# Editing a minibinder against an IclR-type helix-turn-helix protein

The target is an HTH iclR-type domain-containing protein from Comamonas.

Target sequence: MSSVPNTTKAAEPVLQVLDALAHFAATGATNKDLAEACKTTAVVVSRATATLISYGWCRKSEESGRFYPTPKFMRLTFACMDDFQRAEKRLQDQRLSMTGH

The 89-residue starting minibinder: MSKEKLAKILAQLFRLAIKLVQKAVKKGDFGKYQQELRAEIIRIARENGVSPELAEILVKHFLKMFAIFIKIVKKLNDDDDDDDDDDDN

The predicted pose of the binder on its target:
């Protein structure tokens, strides 16, 4: 076979659920929250979350039953935002120092 | 820029990265779509008033995410469809 396997359909909801979990990192998300955010069904979300849990990207709270991103995923999003904000402040400080003391 | 505006830009770039990963897997050309991701990040950053220096921060992180998303897609392929590439070889 010269073509790459066509698994994009199976992966798309998994990646979209992963993206949606970032919105619920503080509160956790129910299956319904994720289904609405991803514009998909509860069955698709259930399979996607189970897949993400098996690979260590998502966890389900024992207390609430809500789904949370793991630190593995959160590190991606926080690292980008944190790095951007630090660089932005550094550039602002450089601009201020160039105007003198 | 506000955290809210930055979060919106990051969400846009996240969806773009997912789309380009899907194309890369479908077409089998990861380098082409990685470079396309870089170009699109720079374009979107410029449209939102993000300096070139800050845009490179976005590029750095989203190229790493692109590679991670490729690994996720490959693992899902292996789990769902059996290891066709490995079994064929």
């Amino acid at each position: 076979m010269s073509s790459v396997p066509n698994t994009t359909k199976a992966a798309e909801p998994v990646l979209q659920v992963l993206d949606a979990l970032a919105h619920f990192a503080a509160t956790g998300a129910t299956n319904k929250d994720l289904a609405e955010a991803c514009k998909t069904t509860a069955v698709v979300v259930s399979r996607a979350t189970a897949t993400l849990i098996s690979y260590g990207w998502c966890r389900k709270s024992e207390e609430s039953g809500r789904f949370y991103p793991t630190p593995k995923f959160m590190r991606l999003t926080f690292a980008c935002m944190d790095d951007f904000q630090r660089a932005e402040k550094r550039l602002q400080d450089q601009r201020l120092s160039m105007t003198g003391h | 820029m506000s955290k809210e505006k930055l979060a919106k830009i990051l969400a846009q770039l996240f969806r773009l990265a997912i789309k380009l990963v899907q194309k890369a897997v479908k077409k089998g050309d990861f380098g082409k779509y990685q470079q396309e991701l870089r170009a699109e990040i720079i374009r979107i950053a410029r449209e939102n008033g993000v300096s070139p220096e800050l845009a490179e921060i976005l590029v750095k992180h989203f190229l790493k995410m692109f590679a991670i998303f490729i690994k996720i897609v490959k693992k899902l392929n292996d789990d769902d469809d059996d290891d066709d590439d490995d079994d064929d070889n």

The site is mostly helical. It runs from target Ala11, Val14 and Tyr55, past Trp57 and Phe73, to Met81 and Phe84, with acidic Asp19 and Asp83 alongside. The binder meets it mainly through helices 1 and 3.

Every structure and binding outcome here is computed rather than measured. Each candidate is built on and compared with the template, the best design so far.

## Candidate 1: L10V/L76I

Binder Leu10, in helix 1, rests against target Met81, while Leu76, in helix 3, meets target Ala11, Val14 and Thr51. Making both beta-branched is expected to help, and this becomes the template. Val10 adds target Thr77, and Ile76 adds target Ala10 and Tyr55. Better hydrophobic fit is a likely reason, though either edit could be responsible.

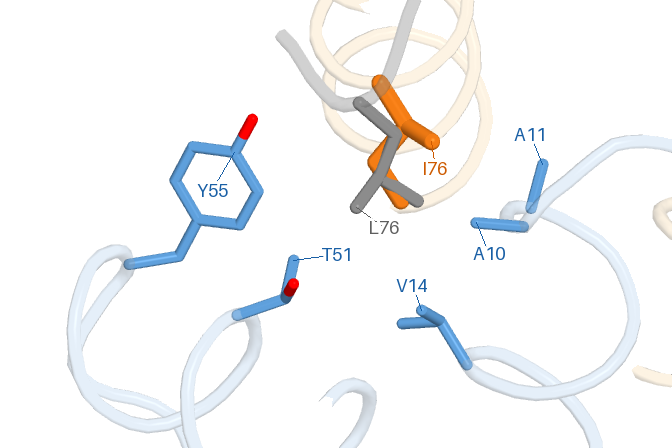
L76I beside target Ala10, Ala11, Val14, Thr51 and Tyr55, with the old side chain gray, the new one orange and target residues blue. In every panel, a dashed line is a polar contact in that particular model; the text goes by what most predictions agree on, which may be fewer bonds.

## Candidate 2: K19R/D81N

Binder Lys19 has no consistent partner, and Asp81 only grazes target Lys9. These edits are expected to make little difference, so the template stays. Neither new side chain settles on the target, which probably explains the indifference.

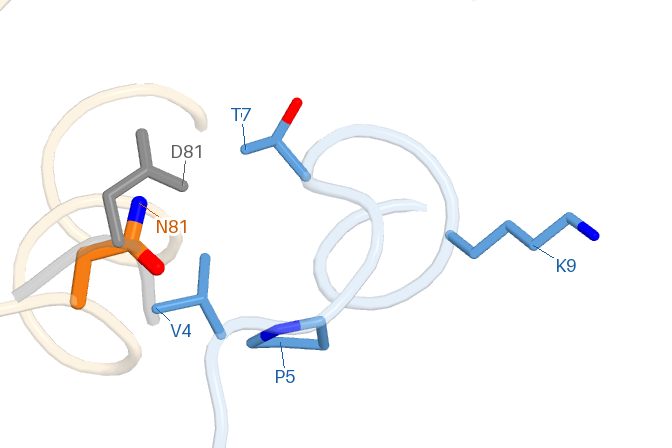
D81N with target Val4, Pro5, Thr7 and Lys9.

## Candidate 3: V10Y/K26Y

Tyrosines replace binder Val10, which touches target Thr77 and Met81, and Lys26, which has no lasting contact. The pair is expected to hurt badly. Tyr10 adds target Cys80 and Tyr26 brushes target Thr8, but binder Phe14 and Phe62 lose target Thr77 and Cys80, respectively. The ring at position 10 may crowd its neighbours.

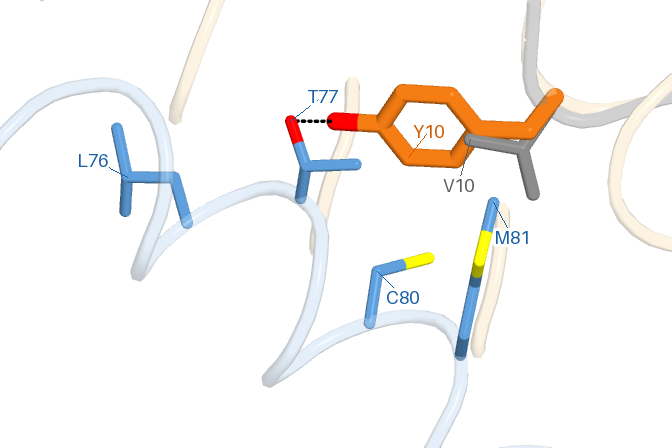
V10Y with target Leu76, Thr77, Cys80 and Met81.

## Candidate 4: F14L/H61F

Binder Phe14 lies against target Phe73 and Thr77. Binder His61 sits on target Ala79, Cys80 and Asp83, hydrogen-bonding to the last. Replacing both is expected to hurt severely. No reliable pose emerges, so new contacts cannot be read, but phenylalanine's inability to make that hydrogen bond may matter.

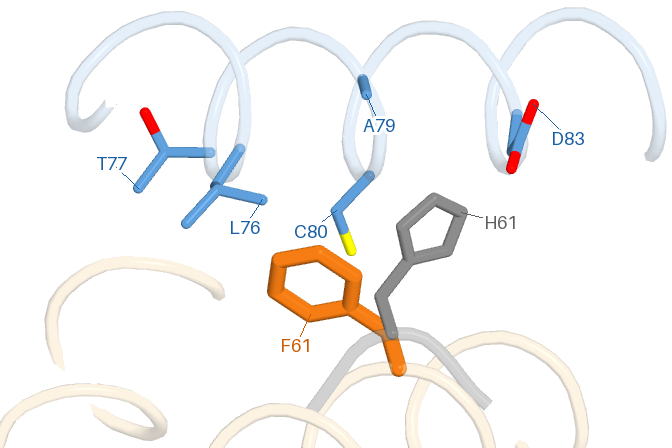
H61F with target Ala79, Cys80 and Asp83.

## Candidate 5: V10H/F14Y/F62Y

Binder Val10, Phe14 and Phe62 together cover target Phe73, Thr77, Cys80 and Met81. More polar replacements are expected to hurt a great deal. His10 meets target Cys80 and Met81, Tyr14 shifts to target Asp19 and the Leu15 backbone, and Tyr62 disengages. This patch seems poorly suited to burying polar groups.

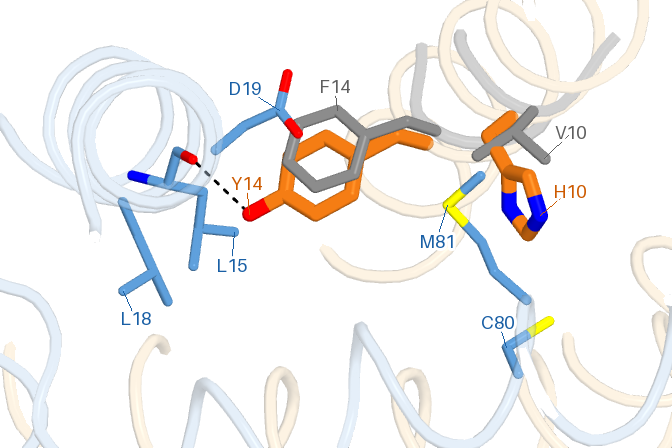
F14Y and V10H with target Leu15, Asp19, Cys80 and Met81, the old binder superimposed on the new pose.

## Candidate 6: I57A/H61S

Binder Ile57 covers target Asp83, Phe84 and Ala87, a turn away from His61 and its bond to target Asp83. Shortening both is expected to hurt sharply. The binder can no longer be placed with confidence, plausibly because alanine and serine leave too little surface against this target helix.

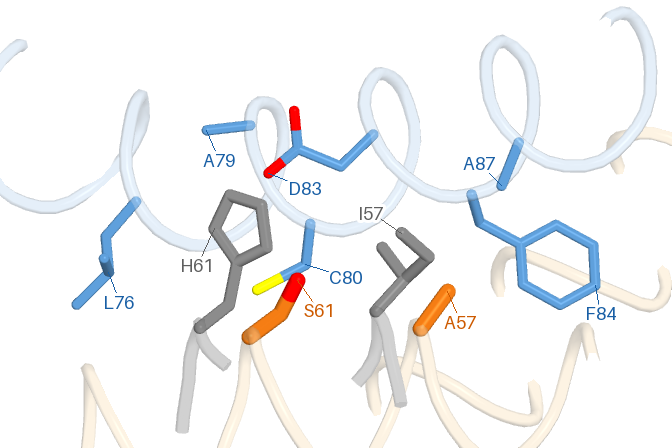
H61S and I57A with target Cys80, Asp83, Phe84 and Ala87.

## Candidate 7: F62M/I72L

In helix 3, binder Phe62 touches target Cys80, and Ile72 touches target Tyr55 and Trp57. The edits are expected to help and are carried forward. Met62 only skims its partner, while Leu72 keeps both aromatics. Binder Phe69 gains target Trp57, and binder Arg15 forms a salt bridge with target Asp19, so the benefit may come from repacking nearby.

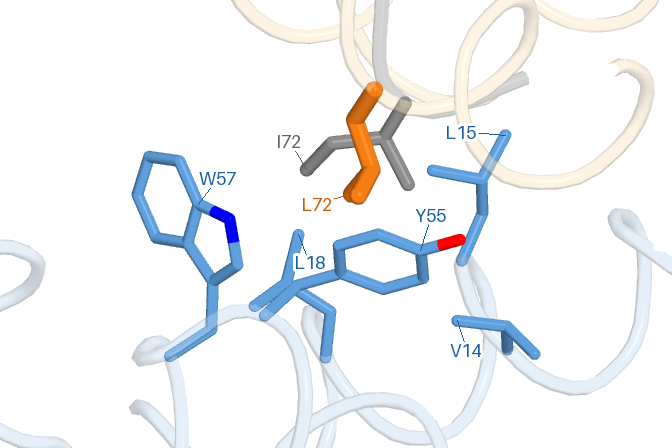
I72L with target Val14, Leu18, Tyr55 and Trp57.

## Candidate 8: F14W/I76M

Binder Phe14 now contacts target Leu18, Asp19 and Phe73, and Ile76 contacts target Ala11, Val14, Thr51 and Tyr55. Together the edits are expected to hurt greatly. Met76 keeps the same partners, but Trp14 loses target Asp19, and binder Arg15 loses its salt bridge. The larger indole may displace helix 1.

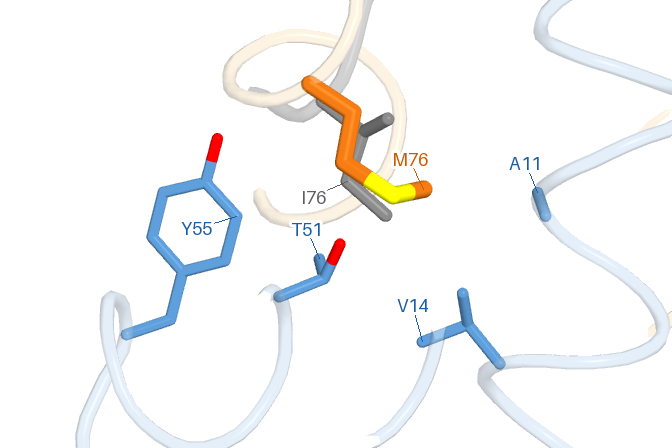
I76M with target Ala11, Val14, Thr51 and Tyr55.

## Candidate 9: Q22H/I76E

Binder Gln22 touches target Leu15 and hydrogen-bonds to the target Glu12 backbone, while Ile76 occupies the patch around target Val14. This combination is expected to hurt. His22 loses the backbone bond. Glu76 hydrogen-bonds to target Thr51 but gives up Ala11 and Tyr55, probably a poor trade on a mostly nonpolar surface.

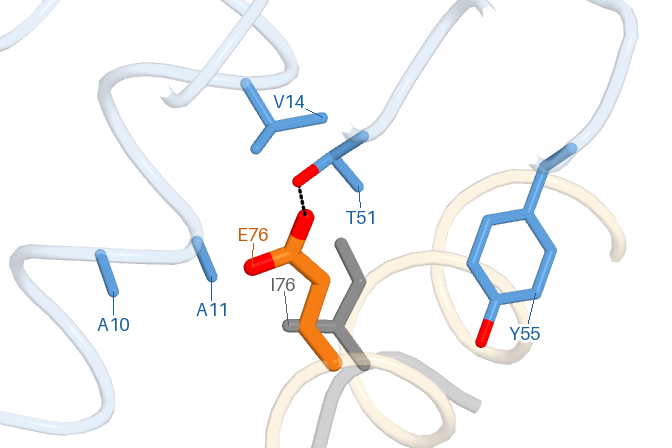
I76E with target Ala11, Val14, Thr51 and Tyr55.

## Candidate 10: M1A/H61V

Binder Met1 leans on target Phe84 and makes a backbone hydrogen bond to target Glu88, while His61 bonds to target Asp83. Editing both is expected to hurt heavily, and the pose becomes uncertain. Losing histidine is again a suspect, although the shorter first residue could contribute.

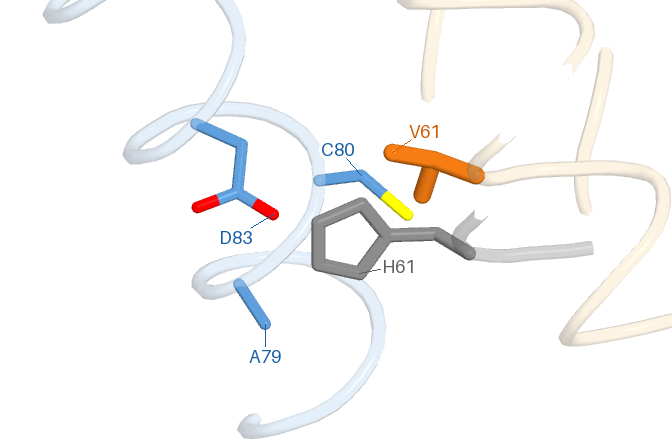
H61V with target Ala79, Cys80 and Asp83.

## Candidate 11: L58R/I76F

Binder Leu58 presses on target Phe84, and Ile76 sits at the opposite end, by target Val14 and Thr51. These substitutions are expected to hurt severely. There is no dependable pose to inspect, but a buried charge at 58 or an oversized ring at 76 could each disrupt packing.

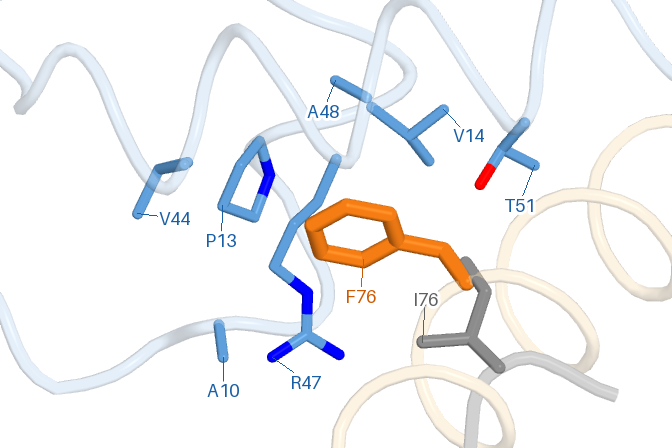
I76F with target Ala10, Pro13, Val14 and Thr51.

## Candidate 12: F14W/L54M

Binder Phe14 spans target Leu18, Asp19 and Phe73, and Leu54 lies along target Phe84, Ala87, Glu88 and Leu91. The pair is expected to hurt. Met54 preserves its contacts, whereas Trp14 retains only target Phe73, again suggesting that tryptophan fits poorly.

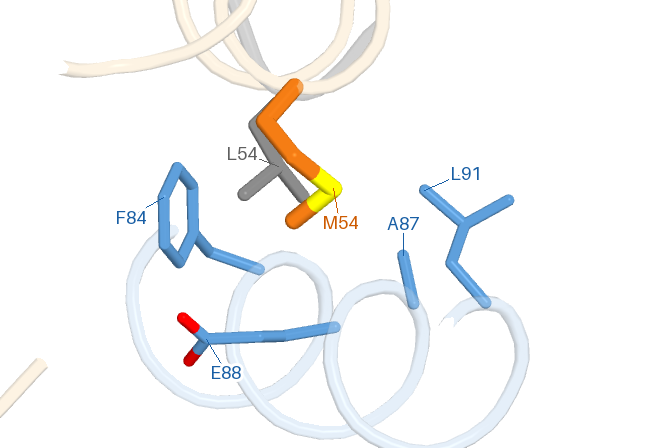
L54M with target Phe84, Ala87, Glu88 and Leu91.

## Candidate 13: K60R/I68L/K75V

Binder Lys60 forms a salt bridge with target Asp83, Ile68 touches target Trp57 and Leu76, and Lys75 has a backbone hydrogen bond with target Tyr55. Changing all three is expected to hurt. Arg60 disengages, Leu68 loses target Trp57, and Val75 touches its tyrosine without the bond. Any of these losses might contribute.

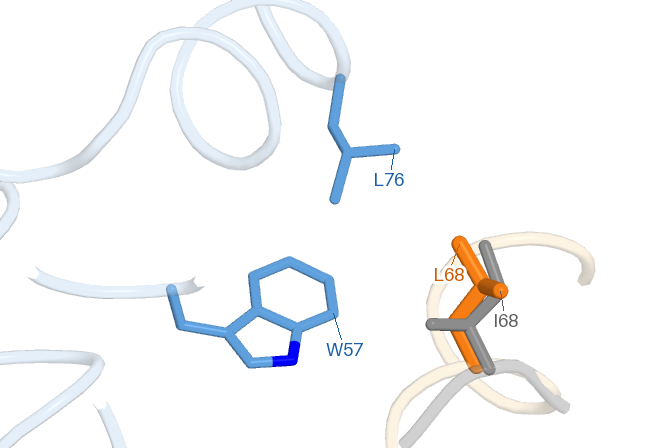
I68L with target Trp57 and Leu76.

## Candidate 14: L6F/I57Q

Binder Leu6 contacts target Met81, Phe84 and Gln85, and Ile57 meets that same phenylalanine from helix 3. The edits are expected to hurt badly, leaving no trustworthy pose. Extra bulk on one side and polarity on the other may spoil the packing around the ring.

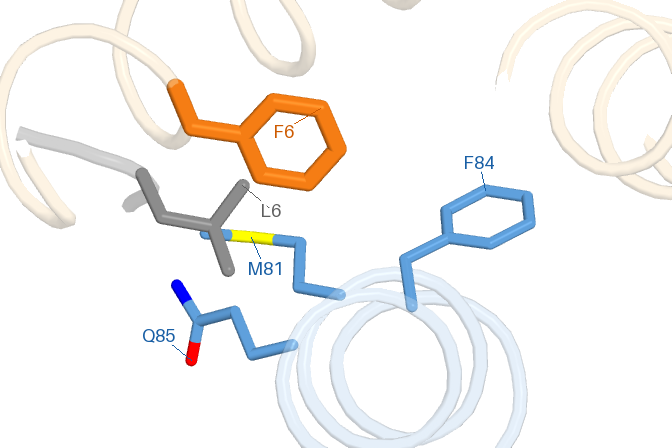
L6F with target Met81, Phe84 and Gln85.

## Candidate 15: K60R/V73A

Binder Lys60 pairs with target Asp83, and Val73 touches target Ala11 and Leu15. This pair is expected to help, giving a new template. Arg60 drops the salt bridge and Ala73 hardly reaches its partners, so local contacts do not explain the gain. The helices may seat better, since binder Val10 regains target Thr77 and Met81, and binder Ile76 regains target Ala10.

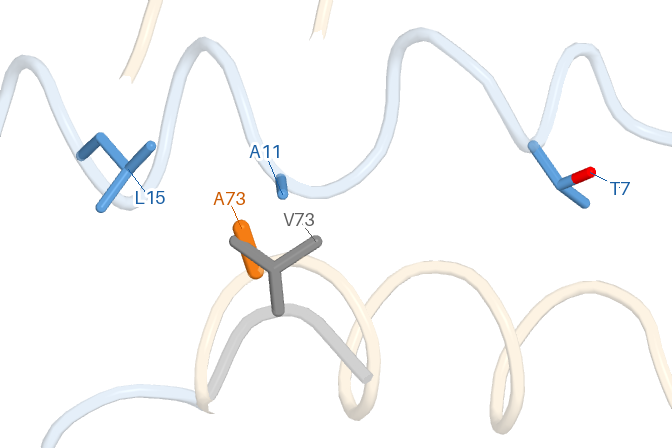
V73A with target Thr7, Ala11 and Leu15.

## Candidate 16: I76R/D80S

Binder Ile76 nestles among target Ala10, Ala11, Val14, Thr51 and Tyr55, with binder Asp80 also touching the first. Replacing them is expected to hurt greatly. Arg76 keeps only target Ala10, Ser80 lets go, and binder Asn77 loses its bond to the target Ala11 backbone. A long, charged side chain probably cannot settle into this patch.

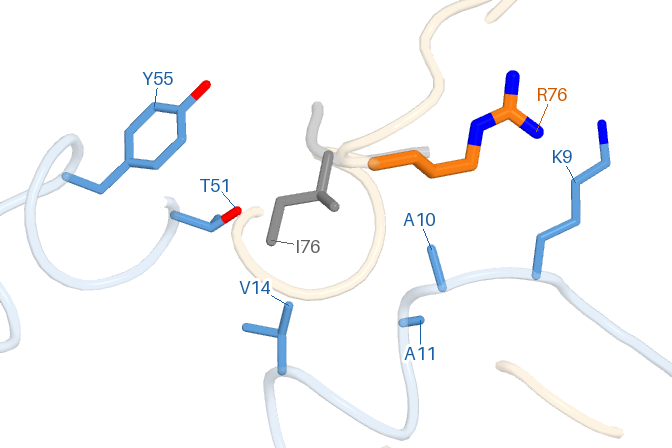
I76R with target Ala10, Ala11, Val14, Thr51 and Tyr55.

## Candidate 17: A7G/Q22A/I57V

Binder Ala7 touches target Met81, Gln22 touches target Leu15, and Ile57 covers target Asp83, Phe84 and Ala87. Trimming all three is expected to hurt. Gly7 and Ala22 make only glancing contact, and Val57 loses target Ala87. Thinner packing is the likely cost, and glycine may also loosen helix 1.

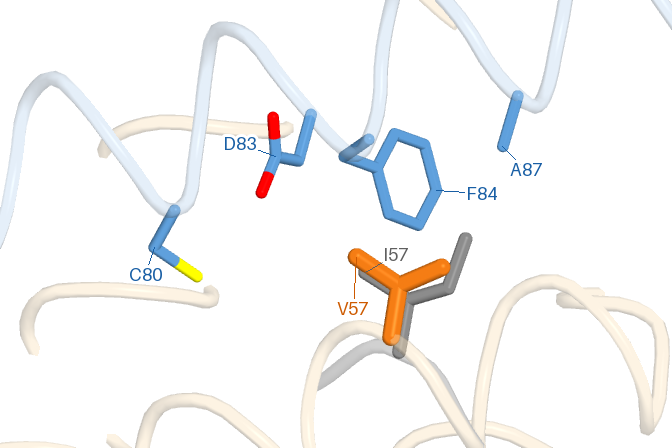
I57V with target Cys80, Asp83, Phe84 and Ala87.

## Candidate 18: K26R/L58H

Binder Lys26 has no regular partner, while Leu58 rests on target Phe84. These edits are expected to hurt, even though Arg26 gains a salt bridge to target Glu12 and His58 stays on the ring. The contacts offer no explanation, though partly burying a polar histidine may be costly.

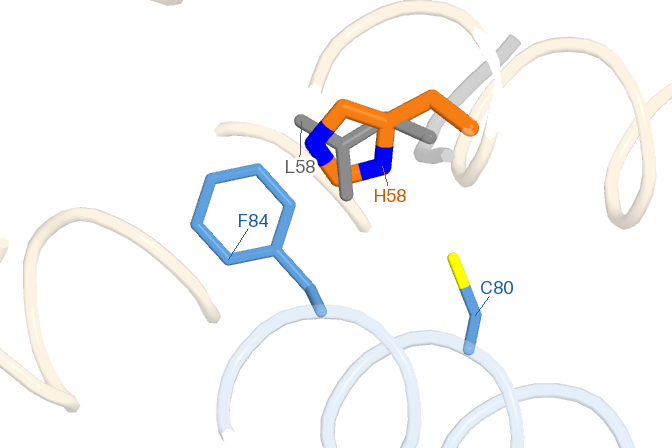
L58H with target Cys80 and Phe84.

## Candidate 19: F14V/K19R/D81N

In this template, binder Phe14 touches target Ala22 and Phe73, Lys19 lacks a stable partner, and Asp81 touches target Thr7. The trio is expected to help and is kept. Val14 retains target Phe73, Arg19 forms a salt bridge with target Asp19, and binder Arg15 gains target Ala22 and the Asp19 backbone. Since K19R/D81N is neutral on an earlier template, the smaller residue at 14 may be what lets the arginines approach.

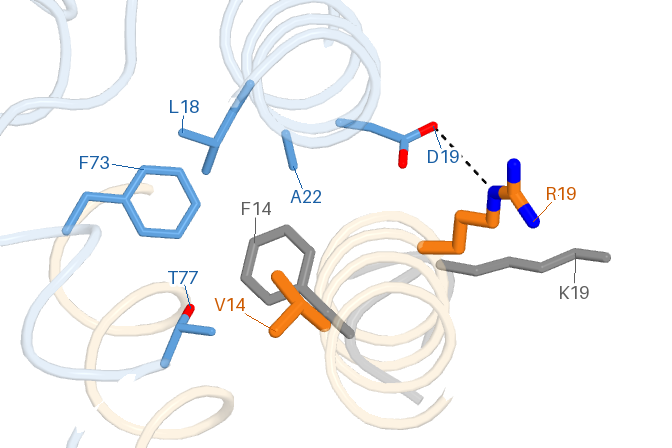
F14V and K19R with target Leu18, Asp19, Ala22 and Phe73.

## The resulting design

Candidate 19 is the best overall, with a confidently modelled interface, and is predicted to be far better than the start. It carries L10V/F14V/K19R/K60R/F62M/I72L/V73A/L76I/D81N.

Final sequence: MSKEKLAKIVAQLVRLAIRLVQKAVKKGDFGKYQQELRAEIIRIARENGVSPELAEILVRHMLKMFAIFIKLAKKINDDDNDDDDDDDN

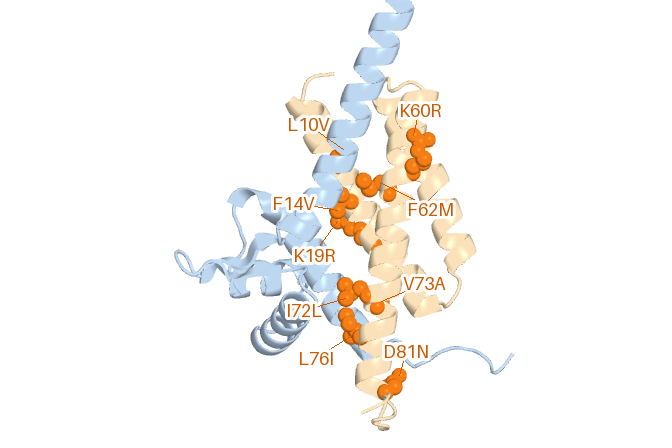
The final complex, target pale blue and binder pale orange, with side chains that differ from the start as orange spheres.

## What this target wants from a binder

The edits always come in groups, so preferences at single positions are inferences. The predictions favor an aliphatic collar around target Phe84, made by binder Leu6, Leu54, Ile57 and Leu58. Beside it they favor binder His61, which both packs and hydrogen-bonds to target Asp83. Every candidate replacing it loses a reliable pose, whereas the salt bridge from binder position 60 appears dispensable.

Along helix 1, they favor compact valines at binder positions 10 and 14, with Arg15 and Arg19 reaching target Asp19. Further along helix 3, hydrophobic binder Ile68, Phe69 and Leu72 cover target Trp57, and isoleucine at 76 suits the patch around target Val14.

The predictions disfavor tyrosine or histidine at binder position 10, tyrosine or tryptophan at 14, shorter or polar residues at 57, and polar or charged ones at 58. At 76, methionine, phenylalanine and either charge appear only in poorer candidates. Overall, they favor snug nonpolar packing, with charged groups placed beside it.